Scientist: What surface of the target does this nanobody cover?

Colleague: It covers one face of a helix rich in acidic residues, the loop leading into it, and a nearby strand. The target is a YlxR domain-containing protein from Bacilli. Every structure and outcome here is predicted, and none is measured.

Scientist: The target sequence is: MKKRKIPMRKSVVSGEMKPKKELVRITRSKEGEVALDPTGKLPGRGAYVDLDPAEVQKAWDKKILDRVLETKLSDEFYQELLDYVTHQKARKELFGDGK

The starting binder is: QVQLVESGGGLVQPGGSLRLSCAASGSTSIFYRVGWYRQAPGKQRELVAHITSDGRTNYADSVKGRFTISRDNAKNTVYLQMNSLKPEDTAVYYCNELEILSTSDSGYRLVPKGSWGQGTQVTVSS

Predicted starting complex, target first:
Amino acid sequence: MKKRKIPMRKSVVSGEMKPKKELVRITRSKEGEVALDPTGKLPGRGAYVDLDPAEVQKAWDKKILDRVLETKLSDEFYQELLDYVTHQKARKELFGDGK
Amino acid sequence: QVQLVESGGGLVQPGGSLRLSCAASGSTSIFYRVGWYRQAPGKQRELVAHITSDGRTNYADSVKGRFTISRDNAKNTVYLQMNSLKPEDTAVYYCNELEILSTSDSGYRLVPKGSWGQGTQVTVSS
């Protein structure tokens, strides 16, 4: 059986290399708009953030994504990202790690 | 990808009420933001109300005070209570999950994320 490499990405918040499944991609399009990209398939410049509410809150407090993606992000976007990650963590704790 | 199914439309007289339902099917995905749109004959589809998973609501001026959007997260269902209906509310009503896009000026805009369903017809006629 062919050995499969686990795709790894660096979190722009923690600085840690993690499996893509433990991260969420935030993507800036060519038009300059920023979207939540859970599948990782949107075209554009991407940044990865931990699926961890504390890390998202840190990103919001320090405007880390604004610096990395070179654009100002709305508070409404950061709130939606925080809500998304909070929901994903709650599902993980309820249904297990999903290994 | 989430499939949302609309129901609850019908024929009512002016001043009447209807309650529309938007139920998820075939998915356990997060529904952070869901919106109701309507499309009258010959007009573009317009966003009339939306709600976040934590209950924050927004309404178009044309329906504010008459329509109430709500949700039941346990049932994964979003409702639109329409009161004091007018003939100009006649349209096919659609729900969709909304994606927020952060614009370069620290603003944002909302776009429909999923495919459109069949909708539910609301007709207000005397």

Numbering runs sequentially along each chain, with no antibody scheme, and each round makes substitutions in the best design so far.

Round 1 makes T103Y and R109K in CDR3. Binder T103 rests against target E33, with which R109 forms a salt bridge. True or false: the pair is predicted to favor binding.

Colleague: False; it is predicted to disfavor binding strongly, and no reliable pose emerges. Disturbing the contacts with target E33 may be why, though neither substitution can be singled out.

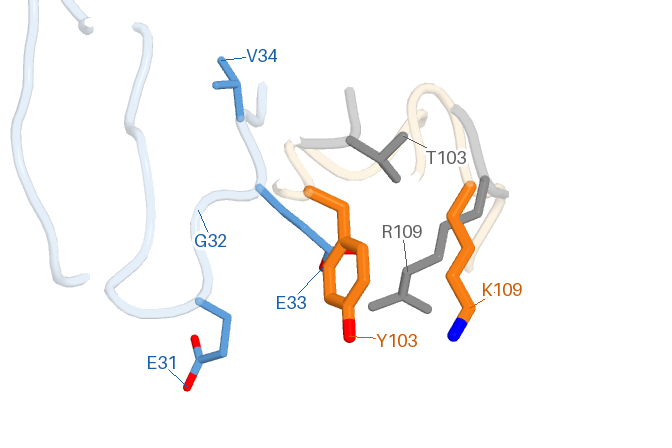
T103Y and R109K laid onto the earlier pose, with old side chains gray, new ones orange, and target E31 to V34 blue. The close-ups each come from a single predicted structure, whose polar contacts are dashed; the description keeps to bonds found in a majority of the models.

Scientist: Round 2 makes S106N and Y108R. Binder S106 grazes target K72 and S74, while Y108 lies against target S74 and E76. Is this predicted to be the better binder?

Colleague: No, far worse, with no dependable placement. Losing the aromatic ring could contribute.

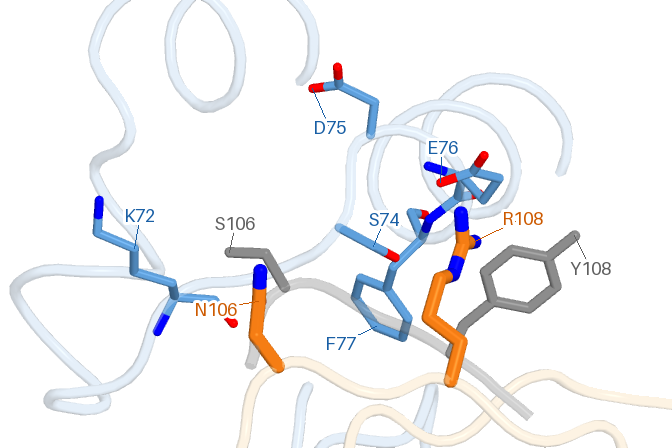
Y108R and S106N laid onto the earlier pose, near target K72, S74 and E76.

Scientist: Round 3 makes R56E in CDR2, where the arginine leans on target Q79. Does that strengthen or weaken the modelled complex?

Colleague: It is predicted to weaken it, and the pose becomes uncertain. A positive side chain probably suits this acidic helix better.

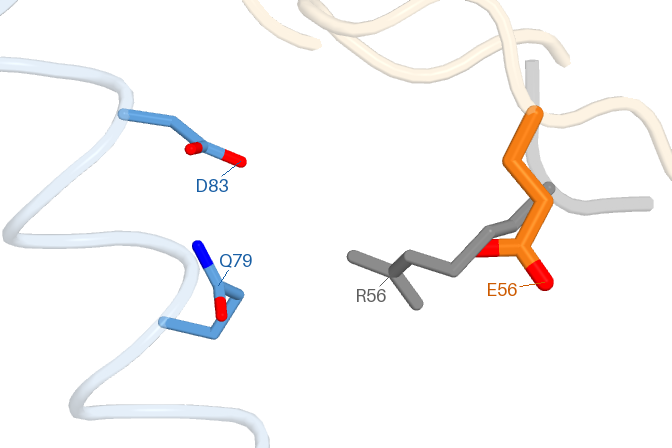
R56E beside target Q79 and D83.

Scientist: Round 4 replaces the same arginine against target Q79. How does R56Y look for binding?

Colleague: Very poor; predicted binding deteriorates sharply, with no settled pose. A ring apparently cannot replace the long, charged side chain. Why it fares worse than glutamate is unclear.

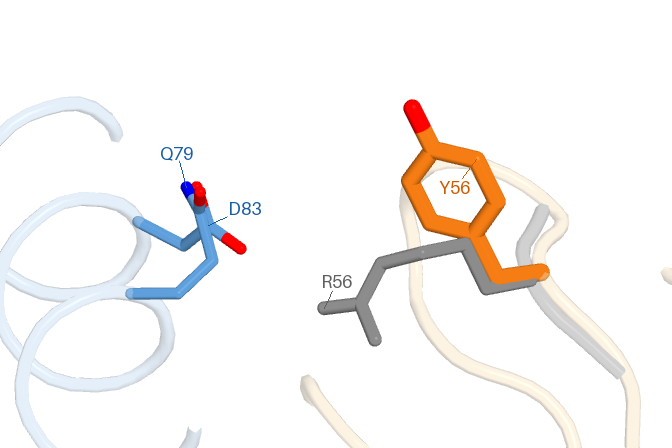
R56Y laid onto the earlier pose, near target Q79 and D83.

Scientist: Round 5 makes Y108E, removing the ring that meets target S74 and E76. I'm worried it might wreck binding. Should I be?

Colleague: Yes, predicted binding is far worse, and the binder cannot be placed reliably. The substitution likely sacrifices packing while putting a negative charge beside target E76.

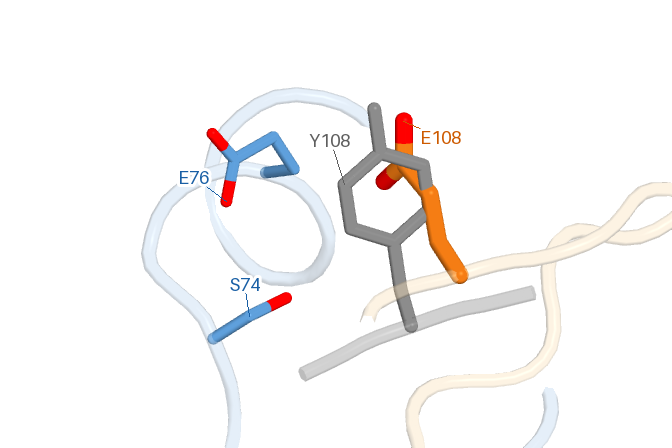
Y108E beside target S74 and E76.

Scientist: Round 6 makes I30F in CDR1, where the isoleucine touches target H87. True or false: this is expected to favor binding.

Colleague: True, predicted binding improves greatly, so I30F is carried forward. The phenylalanine also touches target H87. Its flat ring may fit the histidine better in this setting.

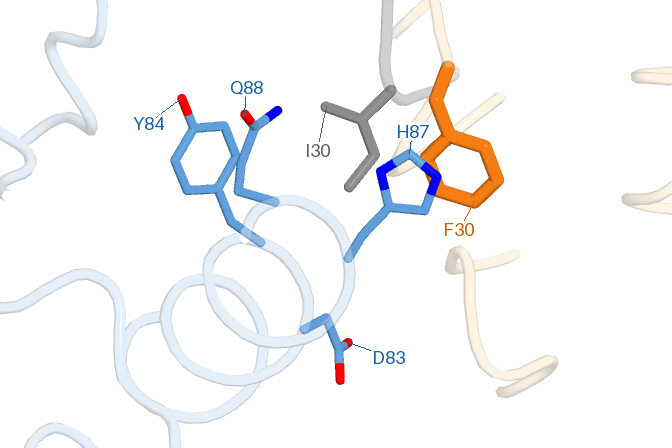
I30F near target D83, Y84, H87 and Q88.

Scientist: Round 7 combines R33K, S102I, T103K and Y108E. Binder R33 forms salt bridges with target E76 and E80. Binder S102 hydrogen-bonds to the backbones of target V34 and S74 and nestles against L73 and F77. Binder T103 meets target E33, and the tyrosine meets target S74 and E76. Is this predicted to bind better?

Colleague: No, much worse, without a trustworthy pose. Y108E is already damaging alone, so the other substitutions cannot be judged.

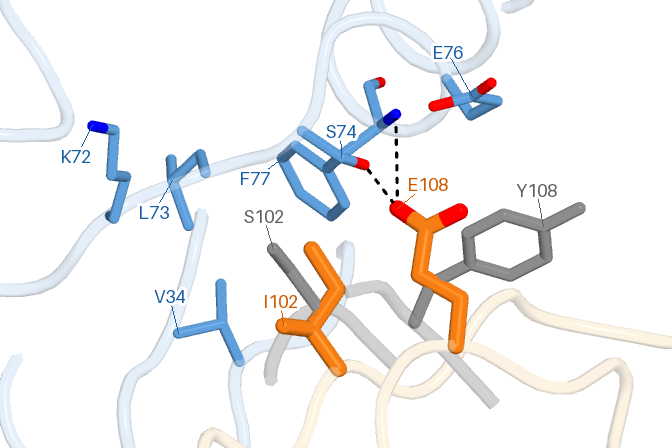
S102I and Y108E near target V34, L73, S74, E76 and F77.

Scientist: Round 8 makes R56K, I100T, D105N and Y108K. Binder R56 now pairs with target E76 and D83 besides touching Q79. On the target, the isoleucine covers E76, F77 and E80, the aspartate skims K72, and the tyrosine meets S74 and E76. Is the modelled complex stronger or weaker?

Colleague: Much weaker in the prediction, with no clear pose. Giving up both isoleucine and tyrosine plausibly removes too much nonpolar packing.

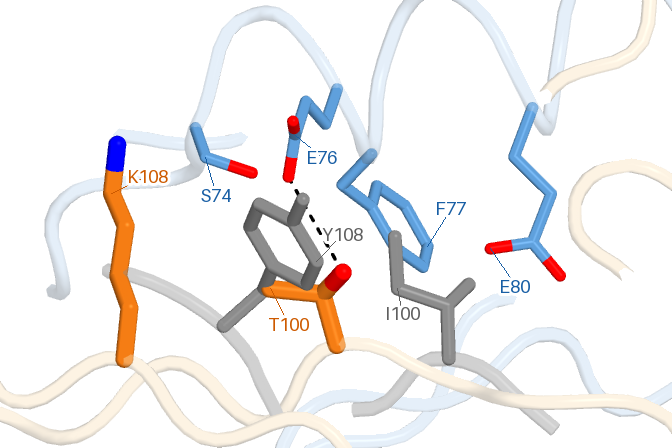
I100T and Y108K near target S74, E76, F77 and E80.

Scientist: Round 9 makes T52S and I100L. Binder T52 just reaches target E76 and D83, while I100 covers target E76, F77 and E80. How does that look?

Colleague: Promising: predicted binding improves, and both are kept. The leucine has the same partners, the serine brushes target D83, and binder Y108 stops touching target S74. A subtly better fit is possible, but the contacts don't explain the gain.

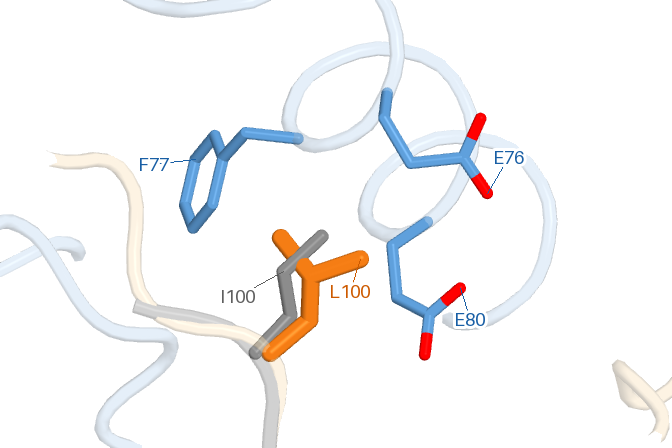
I100L against target E76, F77 and E80.

Scientist: Round 10 makes D54K and L101G. Binder D54 sits near the like-charged target D83, and L101 rests on target A35. Should I worry about binding?

Colleague: Yes, it is predicted to worsen greatly, leaving the pose unresolved. Any relief of repulsion may be outweighed by glycine removing packing and loosening CDR3.

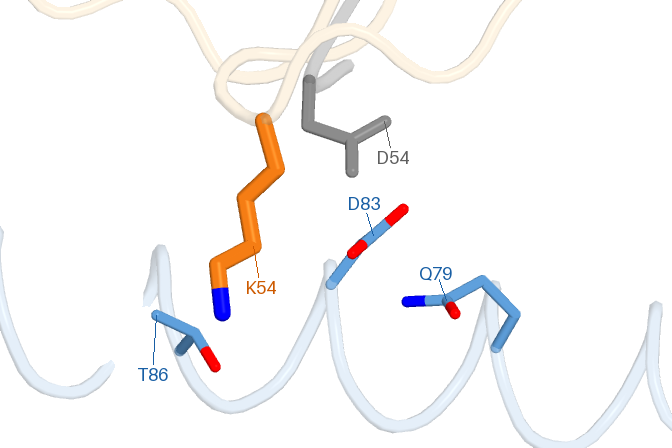
D54K near target Q79, D83 and T86.

Scientist: Round 11 makes S53P, L100Y, S102F and S104D. Binder S53 grazes target D83, and S104 grazes target G32, T71 and K72. Binder L100 covers target E76, F77 and E80, while S102 sits among target V34, L73, S74 and F77. True or false: predicted binding benefits.

Colleague: False; predicted binding suffers badly. The aspartate gains a salt bridge to target R28 and hydrogen bonds to G32 and T71. The phenylalanine keeps the backbone bond to target V34 but loses the bond to S74 and lies against the helix, where the new tyrosine retains only E80. The proline makes no lasting contact, and binder Y32 loses target H87 and Q88. Two bulky rings may be shifting the binder.

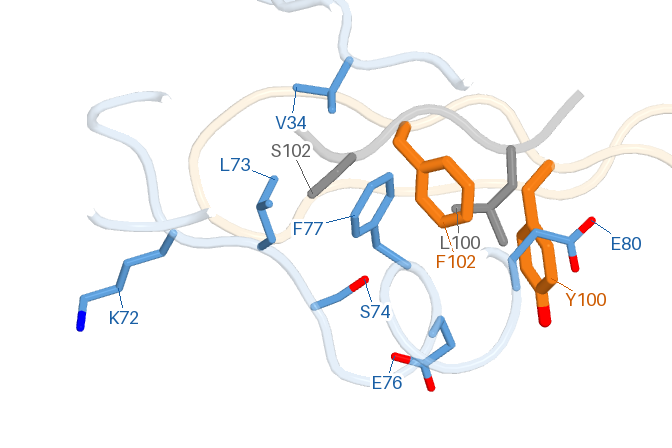
S102F and L100Y near target V34, S74, E76, F77 and E80.

Scientist: Round 12 makes Y32L and K113Y. Binder Y32 lies against target Y84 and H87 and hydrogen-bonds to H87 and Q88. Binder K113 has no consistent partner. Is this predicted to be the better binder?

Colleague: No, it is predicted to be comparable, and isn't kept. The leucine lightly touches target L36, P38 and Y84, and the new tyrosine finds no regular contact. Binder F30 trades packing against target H87 for a backbone hydrogen bond, and binder S52 bonds to target D83. Gains and losses may cancel.

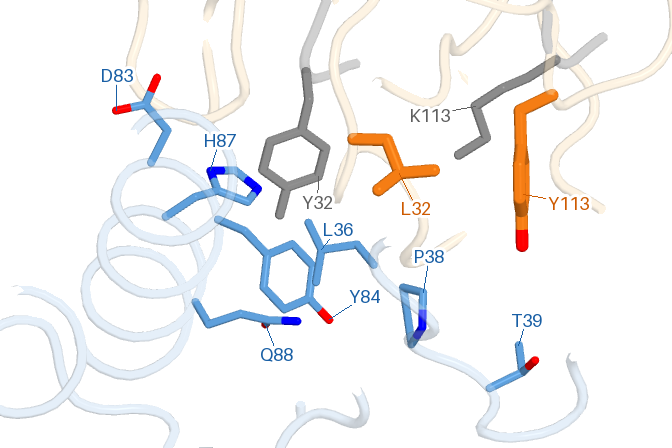
Y32L and K113Y with target L36, P38, Y84, H87 and Q88.

Scientist: Round 13 changes only that unpartnered lysine. Does K113Y strengthen or weaken the modelled complex?

Colleague: It is predicted to weaken it. The tyrosine stays unengaged, and binder Y32 loses its hydrogen bond to target H87, suggesting an indirect effect.

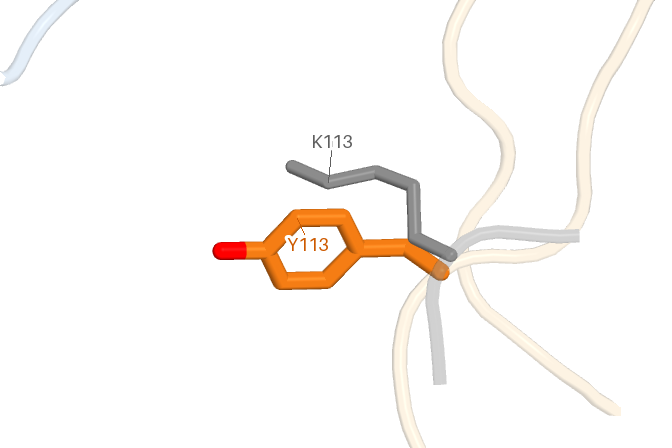
K113Y, with no target residue close enough to draw.

Scientist: Round 14 makes S52G, R56S, S106D and R109S. Binder S52 brushes target D83, and S106 brushes target K72 and S74. The arginines form salt bridges with target D83 and E33, respectively. How does binding look?

Colleague: Very poor; it falls steeply in the prediction, with no convincing pose. Removing both salt bridges is a likely cause.

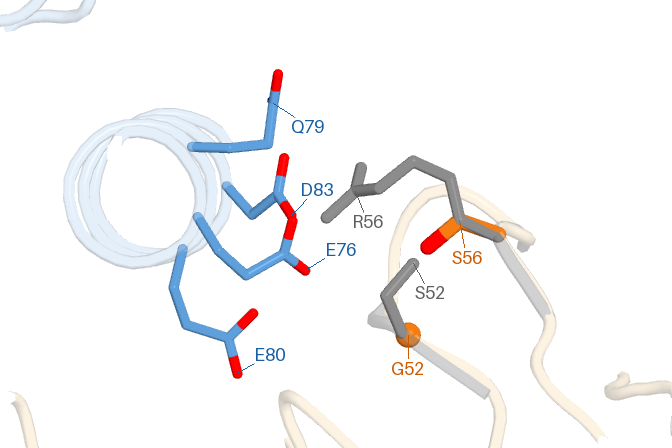
R56S and S52G laid onto the earlier pose, near target E76, Q79, E80 and D83.

Scientist: Round 15 makes F30I, Y32L, E99L and K113Y. Binder F30 touches target H87, Y32 engages target Y84, H87 and Q88, E99 skims target A35 and L36, and the lysine remains unpartnered. Should I fear for binding?

Colleague: No, it is predicted to improve, and all four are carried forward. Binder L32 settles against target P38 and Y84, and the I30 backbone bonds to target H87. Binder L99 grazes target A35, L36 and L42, and Y113 grazes target P38 and T39. Binder S29, F31 and S52 gain contacts with target R91, Q88 and D83, respectively, though S102 loses target L73. Since Y32L with K113Y is neutral, F30I, E99L or both seem to tip the balance, perhaps by letting the loops settle over this largely nonpolar patch.

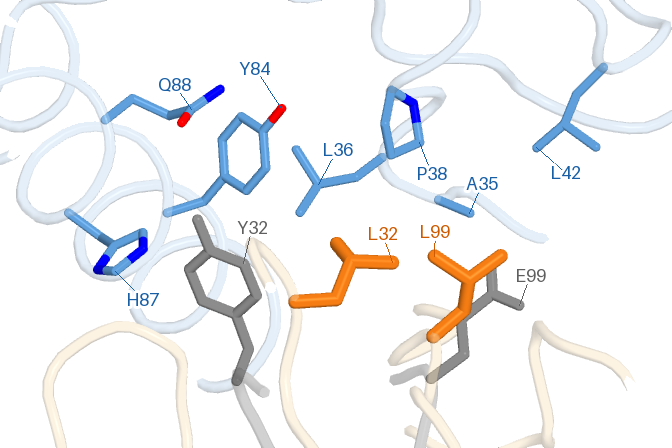
Y32L and E99L near target A35, L36, P38, L42 and Y84.

Scientist: Round 16 makes R56T, L100I, S102T and Y108W. On the target, the arginine engages Q79 and D83, the leucine covers E76, F77 and E80, the serine bonds to V34 and S74, and the tyrosine meets E76. True or false: these favor predicted binding.

Colleague: False; predicted binding worsens. Binder I100 and W108 keep their positions' partners, but T56 has none. Binder T102 holds target V34 and touches L73 but loses S74, while binder I30 and S52 also lose hydrogen bonds. The missing polar contacts probably matter.

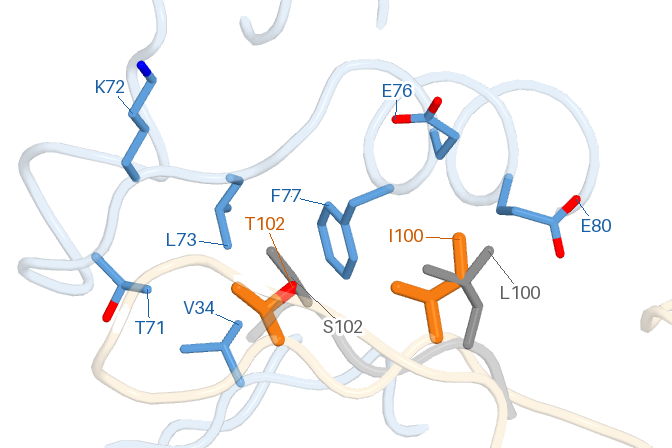
S102T and L100I near target V34, L73, E76, F77 and E80.

Scientist: Round 17 makes S52N and S53F. Binder S52 hydrogen-bonds to target D83, while S53 touches target D83 and H87, bonding to H87 through its backbone. Is this predicted to bind better?

Colleague: No, far worse. The asparagine hardly reaches target D83, and the phenylalanine lies against target Y84 and H87. Binder I30, R33 and D54 each lose contact along the helix, suggesting there is little room for larger side chains.

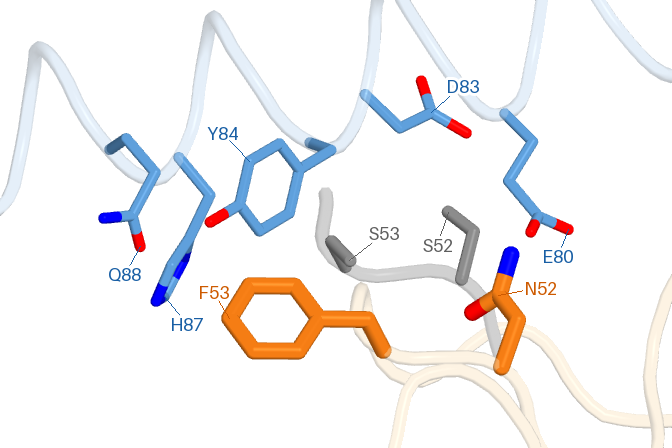
S53F and S52N near target D83, Y84 and H87.

Scientist: Round 18 makes S53F, T103D, S104G and R109P. Binder S53 meets target D83 and H87, T103 skims target E33 and K72, S104 skims target G32 and T71, and the arginine pairs with target E33. Does the modelled complex strengthen or weaken?

Colleague: It is predicted to weaken greatly, with no reliable placement. Crowding at the helix, a lost salt bridge and a distorted CDR3 could all contribute.

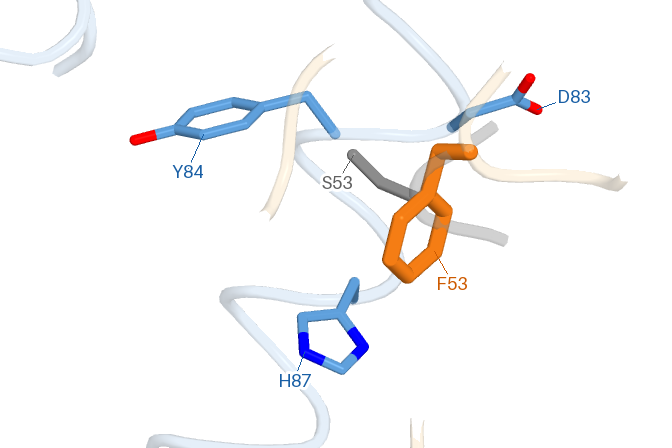
S53F near target D83, Y84 and H87.

Scientist: Which design is best overall?

Colleague: The one from round 15, predicted to bind far better than the start, with a confidently modelled interface. It carries Y32L, T52S, E99L, I100L and K113Y, with position 30 back to isoleucine.

Its sequence is: QVQLVESGGGLVQPGGSLRLSCAASGSTSIFLRVGWYRQAPGKQRELVAHISSDGRTNYADSVKGRFTISRDNAKNTVYLQMNSLKPEDTAVYYCNELLLLSTSDSGYRLVPYGSWGQGTQVTVSS

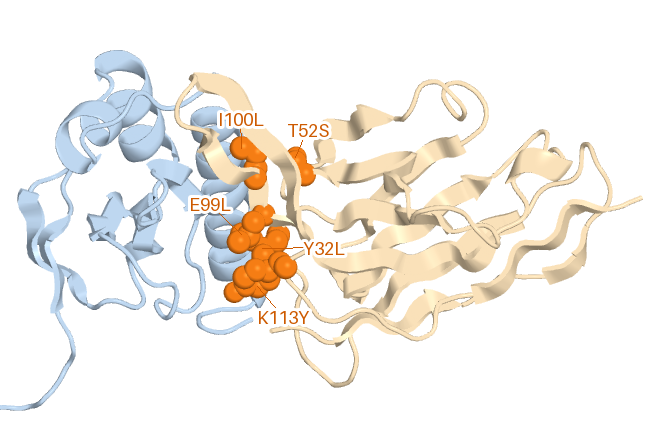
The whole final complex, with the target pale blue, the binder pale orange, and side chains that differ from the start as orange spheres.

Scientist: So what does this target want from a binder?

Colleague: The predictions favor arginines facing its acids: binder R33 at target E80, R56 at target D83, and R109 at target E33. They favor packing from binder L100 and Y108 at the start of the helix and from L101 on the strand. Small hydrogen-bonding serines suit binder positions 52, 53 and 102, the last pairing backbones with target V34. Around target Y84 and H87, combinations count: binder F30 does well with Y32, but I30 with L32, L99 and Y113 does better.

The clearest things to avoid are glutamate or tyrosine at binder position 56, glutamate at 108, and K113Y alone. Grouped substitutions argue, less directly, against bulk at those serines, glycine at 101, and giving up the arginine salt bridges.